Scientist: The target is a pentapeptide repeat-containing protein from Cyanophyceae.

Target sequence: MIYQPNNSISIGGNAIGNNISAGGNIQGSPKSVVGGGSSEFNERQQLKSDLQEVQNILFTLRTEKPDISQSQEVAKLTRETSKPLQERLINAFVAGGKTAIEEFLDIPYVNVVVAAIEGWNS

Starting nanobody, numbered sequentially along the chain: DVQLVESGGGLVQPGGSLRLSCAASESLFSRYPYAWYRQGPGEQRELVAVIMSLGSTKYADSVKGRFTISRDNAKNMVYLLMSNLRPEDTAVYYCNRDPRGPWGQGTQVTVSS

Colleague: All structures and binding outcomes here are computed predictions rather than measurements.

Scientist: How does the binder substitution p.Thr57Ile alter the interaction with the target?

Colleague: The predicted interaction is enhanced. Neither threonine nor isoleucine makes steady contact with the target from this CDR2 position, so the contacts don't explain the gain. This variant becomes the incumbent, the design that subsequent substitutions build on and are compared with.

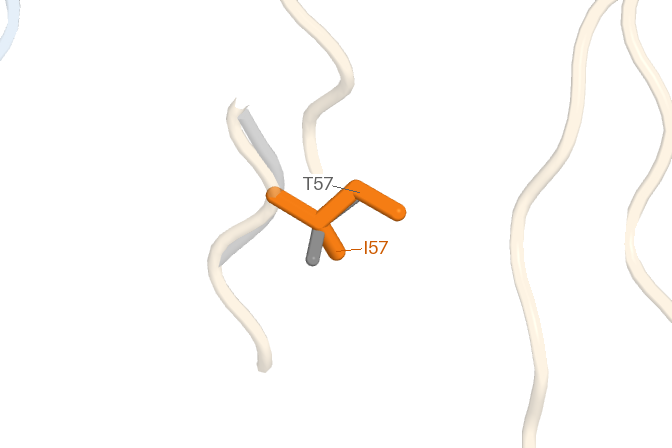
Close-up of p.Thr57Ile, with the old side chain gray and the new one orange; target residues, blue in these views, are too distant to appear here. Dashes in these pictures mark polar contacts in a single prediction; a bond that most other predictions lack is treated as absent in the text.

Scientist: What effect does p.Pro99Tyr have on affinity?

Colleague: Predicted affinity decreases sharply. In CDR3, Pro99 rests against the target's Arg62. Tyrosine keeps that contact and also reaches the target's Pro66, but the extra reach doesn't pay. Proline's compact ring, which restrains the backbone, may suit this loop better. Pro99 stays.

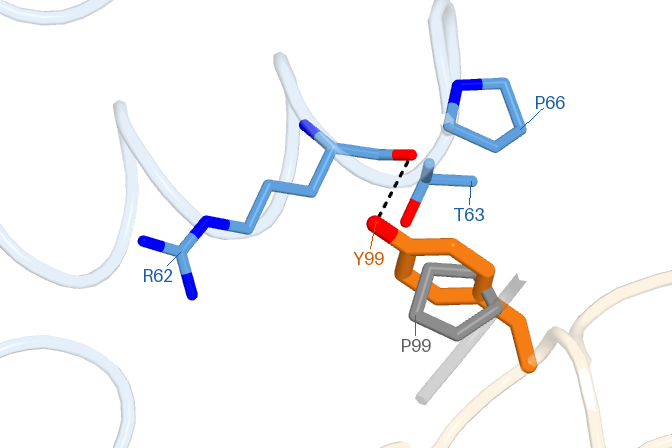
The p.Pro99Tyr substitution beside target residues Arg62, Thr63 and Pro66.

Scientist: Would p.Met52Asn leave binding unaffected?

Colleague: No, modelled binding drops steeply. Met52, in CDR2, lies against Gln55 and Phe59 on a target helix. The shorter, polar asparagine loses Phe59 and only grazes the target's Gln55 and Asp106. That suggests the position needs a nonpolar side chain big enough to reach the aromatic ring. The incumbent stands.

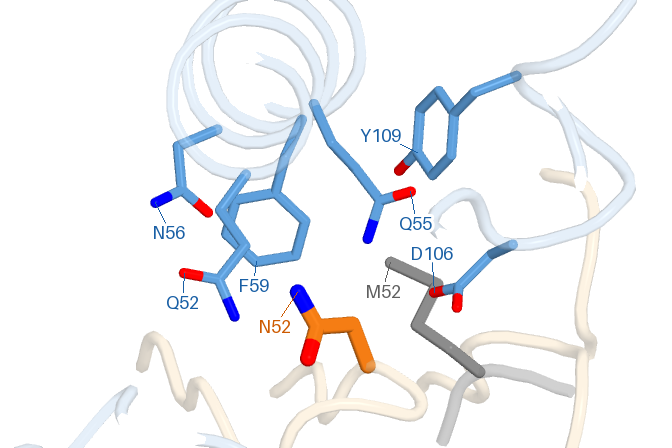
The p.Met52Asn substitution with target residues including Gln55, Phe59 and Asp106.

Scientist: How does p.Tyr32Arg change the interaction?

Colleague: The computed interaction is greatly diminished. Tyr32, in CDR1, sits against the target's Ile107 and Pro108, whereas arginine just brushes its Asp106 and Pro108. A broad ring probably covers that nonpolar patch better than a flexible, charged chain, even with an acidic residue nearby. Tyr32 is retained.

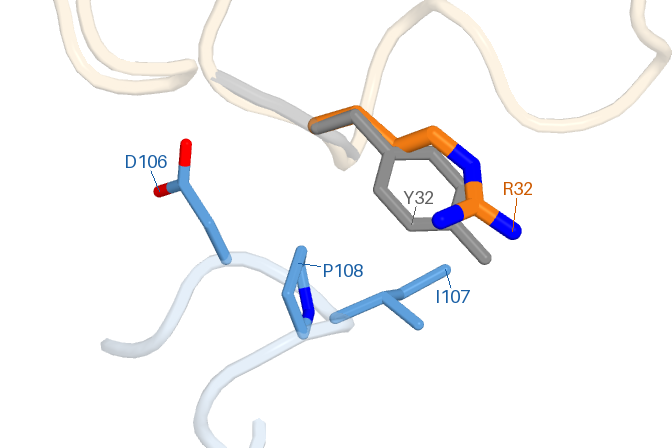
The p.Tyr32Arg substitution near target residues Asp106, Ile107 and Pro108, with the old binder laid onto the new pose.

Scientist: What does p.Met52Phe do to affinity?

Colleague: Predicted affinity increases. Phenylalanine keeps methionine's contacts with the target's Gln55 and Phe59 and extends to its Asn56 and Asp106. The binder's Ala35 also settles against Phe59. The rigid, nonpolar ring seems to fill the space between the target's helix and its Asp106 loop more completely. This variant is the new incumbent.

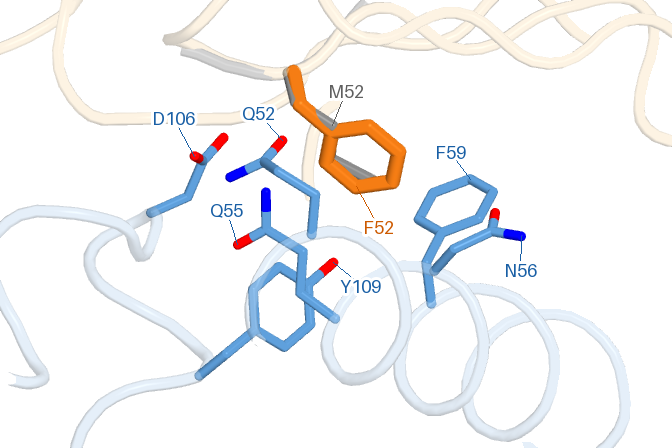
The p.Met52Phe substitution among target residues Gln55, Asn56, Phe59 and Asp106.

Scientist: Is binding indifferent to p.Leu54Ile?

Colleague: No, it is expected to drop. Leu54, in CDR2, touches the target's Gln52 and Phe104, and isoleucine touches both plus its Lys48, so no lost partner explains the decline. Isoleucine branches closer to the backbone, which may fit this loop less comfortably. Leu54 remains.

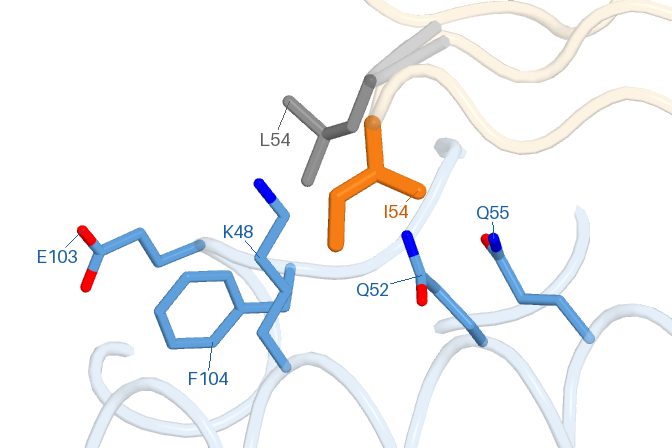
The p.Leu54Ile substitution beside target residues Lys48, Gln52 and Phe104.

Scientist: How does the interaction respond to p.Val50Ile?

Colleague: It is strongly diminished in the prediction. Either residue at this CDR2 position meets the target's Phe59, and the binder's Lys58 now does too. However, binder Pro33 loses target Tyr109, binder Ala35 loses target Phe59, and binder Pro99 loses target Thr63. The added methyl group may crowd a snug spot and prop the surfaces apart. Val50 is kept.

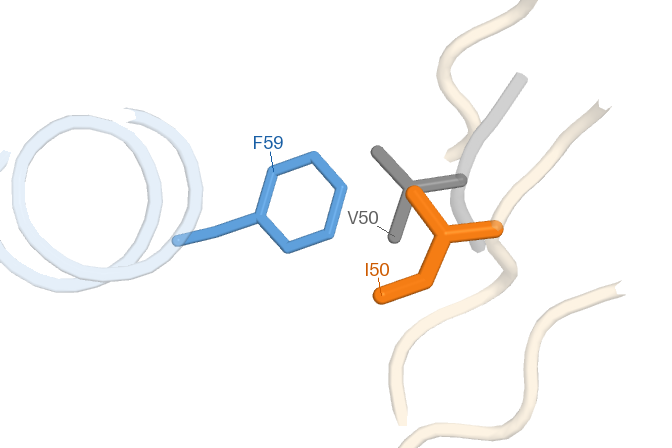
The p.Val50Ile substitution next to the target's Phe59.

Scientist: What is the effect of p.Arg100Met on affinity?

Colleague: There is no discernible effect on predicted affinity. Arg100, in CDR3, leans on Pro66 in a target loop. Methionine does likewise and adds the target's Asp67, while the binder's Pro99 also reaches Pro66. The positive charge appears dispensable, and the added contacts bring no clear benefit. The incumbent is unchanged.

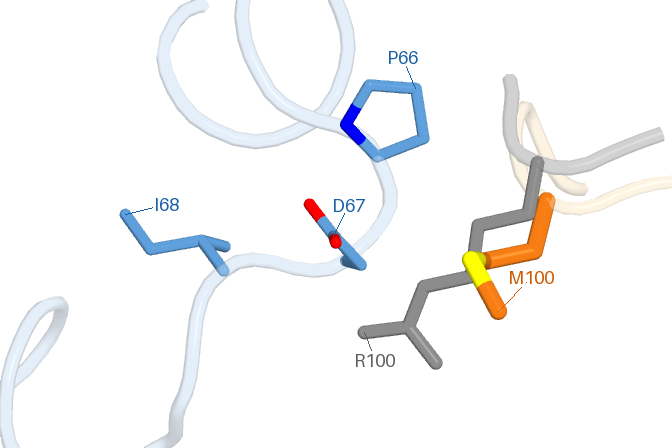
The p.Arg100Met substitution with target residues Pro66, Asp67 and Ile68.

Scientist: Would binding stay the same with p.Pro99Leu?

Colleague: No, computed binding falls. Leucine contacts the target's Arg62 and Thr63, as proline does in the incumbent, but the binder's Pro33, Ala35 and Arg100 lose their respective target partners Tyr109, Phe59 and Pro66. As with tyrosine, a bulkier residue without proline's backbone restraint may unsettle the fit. Pro99 holds its place.

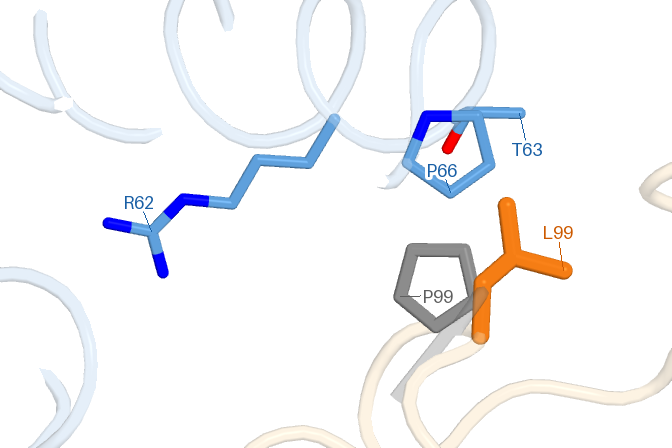
The p.Pro99Leu substitution near target residues Arg62, Thr63 and Pro66.

Scientist: How does p.Pro33Asp alter the interaction?

Colleague: The predicted interaction is severely diminished. Pro33, in CDR1, nestles against the target's Asp106, Pro108 and Tyr109. With aspartate there is no reliable placement of the binder, so its contacts can't be described. A negative charge beside Asp106, in otherwise largely nonpolar surroundings, is a plausible cause. The variant is set aside.

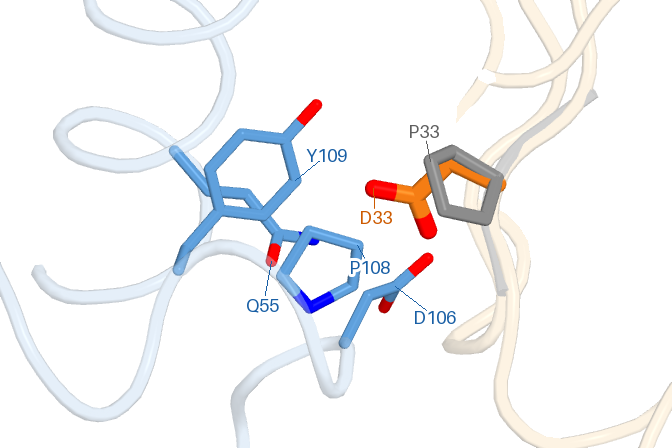
The p.Pro33Asp variant laid onto the earlier design's pose, with target residues Gln55, Asp106, Pro108 and Tyr109.

Scientist: How does affinity fare with p.Ala35Gln?

Colleague: Modelled affinity is about the same. Both residues contact the target's Phe59 from CDR1, although with glutamine the binder's Pro33 loses the target's Tyr109. The position apparently accepts a longer, polar side chain without profiting from it. Ala35 stays.

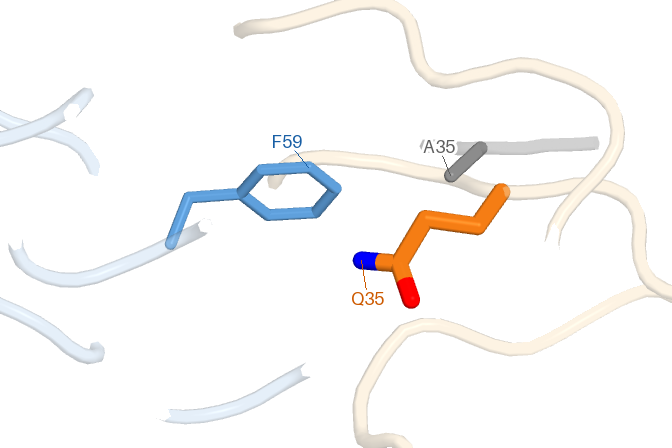
The p.Ala35Gln substitution beside the target's Phe59.

Scientist: Is it true that p.Arg100Gly leaves binding unaffected?

Colleague: Yes, predicted binding is essentially unaffected. Arginine rests on the target's Pro66, while glycine, with no side chain, hardly reaches it. Together with the methionine result, this suggests that the side chain here contributes little. The incumbent keeps Arg100.

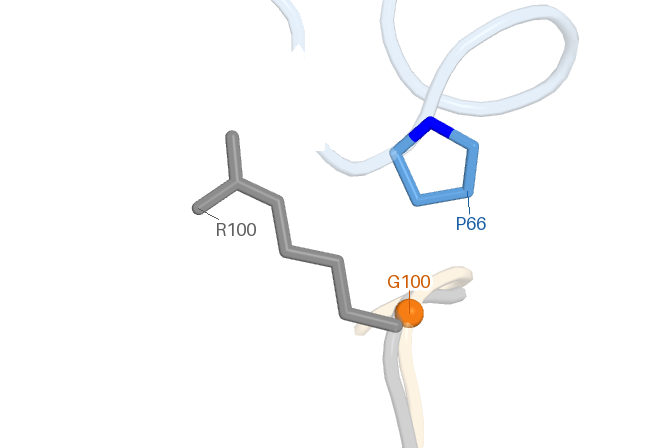
The p.Arg100Gly substitution near the target's Pro66, with the old binder laid onto the new pose.

Scientist: What does p.Pro33Leu do to the interaction?

Colleague: The computed interaction is enhanced. Leucine keeps proline's contacts with the target's Asp106 and Tyr109 and trades its Pro108 for Phe59. It also forms a backbone hydrogen bond to Asp106, plausibly because leucine has the amide hydrogen that proline lacks. In CDR2, the binder's Phe52 and Ser56 gain contact with target Gln52, and its Leu54 with target Lys48. Leucine's reach and the new bond may together seat the binder more closely. This variant takes over as incumbent.

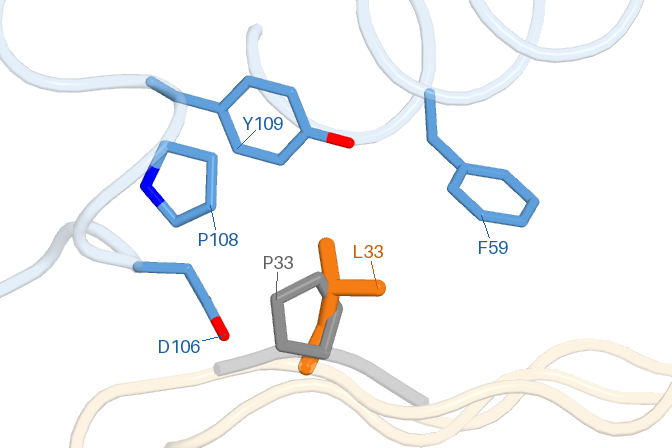
The p.Pro33Leu substitution among target residues Phe59, Asp106, Pro108 and Tyr109.

Scientist: And the effect of p.Leu33Ile on affinity?

Colleague: Predicted affinity decreases. Isoleucine meets the same target residues, Phe59, Asp106 and Tyr109, and keeps the backbone hydrogen bond, so the contacts don't account for the difference. I would infer that side-chain shape matters here as well as nonpolar character. Leu33 is retained.

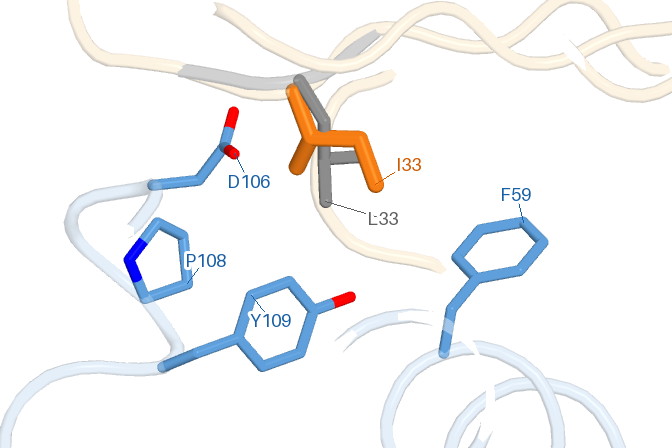
The p.Leu33Ile substitution with target residues Phe59, Asp106, Pro108 and Tyr109.

Scientist: Does p.Lys58His leave binding as it is?

Colleague: Yes, modelled binding is about the same, although the pose shifts. Lys58, in CDR2, only skims the target's Asn56, whereas histidine lies against its Ile16. The binder's Tyr37 meets target Ile9, and the binder's Arg31 and Gln44 hydrogen-bond to the target backbone at Glu102 and Ser8, respectively. These contacts come with a different pose and no clear advantage, so they are weak guides for design. Lys58 remains.

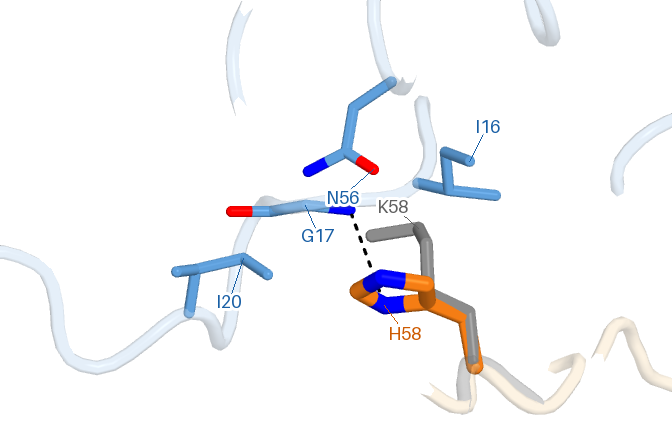
The p.Lys58His substitution with target residues Ile16, Gly17, Ile20 and Asn56, the old binder laid onto the new pose.

Scientist: How does p.Phe52Arg affect the interaction?

Colleague: The predicted interaction is greatly diminished. The binder's Phe52 fits against the target's Gln52, Gln55, Phe59 and Asp106, while the arginine variant yields no trustworthy pose. Arginine could in principle pair with Asp106, but this result and the asparagine one suggest that the site favors nonpolar bulk. Phe52 stays.

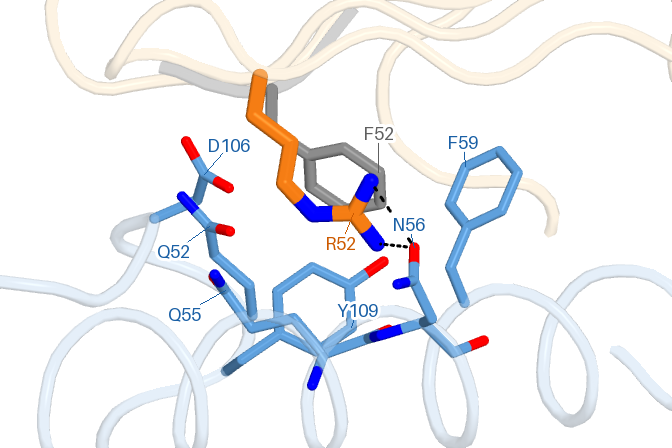
The p.Phe52Arg substitution among target residues Gln52, Gln55, Phe59 and Asp106.

Scientist: Which design comes out best overall?

Colleague: The one carrying p.Thr57Ile, p.Met52Phe and p.Pro33Leu. It is predicted to bind far better than the starting nanobody, with a confidently modelled interface.

Final sequence: DVQLVESGGGLVQPGGSLRLSCAASESLFSRYLYAWYRQGPGEQRELVAVIFSLGSIKYADSVKGRFTISRDNAKNMVYLLMSNLRPEDTAVYYCNRDPRGPWGQGTQVTVSS

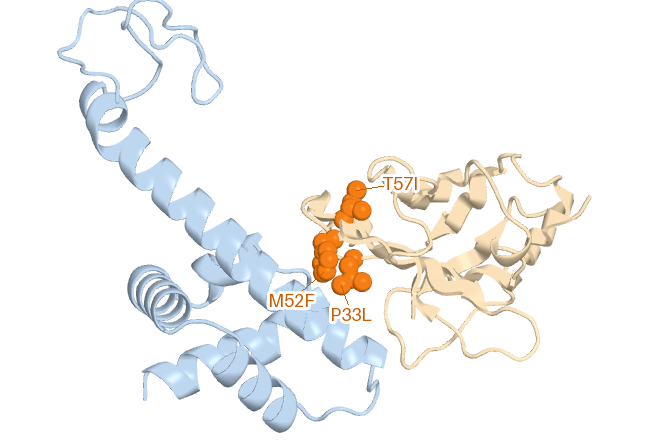
The whole final complex, with the target pale blue, the binder pale orange and the side chains that differ from the start as orange spheres.

Scientist: What does this target want from a binder?

Colleague: The predictions favor closely fitted nonpolar side chains around the target's Phe59 and its stretch from Asp106 to Tyr109. On the binder, that means phenylalanine at 52 and leucine at 33, both spanning Phe59 and Asp106, compact valine at 50, and an aromatic tyrosine at 32 over target Ile107 and Pro108. Hydrogen bonds accompany this packing: from the binder's Ser53 and Leu33 backbone to target Asp106, and between the backbones of binder Arg31 and target Ile107, though neither Ser53 nor Arg31 is varied here.

They also favor binder Leu54 against target Phe104, binder Pro99 against target Arg62 and Thr63, and binder Ile57 for reasons the contacts don't reveal. Binder positions 35, 58 and 100 tolerate the replacements tried. The predictions argue against charge at binder positions 32, 33 and 52, a short polar residue at 52, bulkier residues at 99, and isoleucine at 33, 50 or 54, however conservative that swap looks.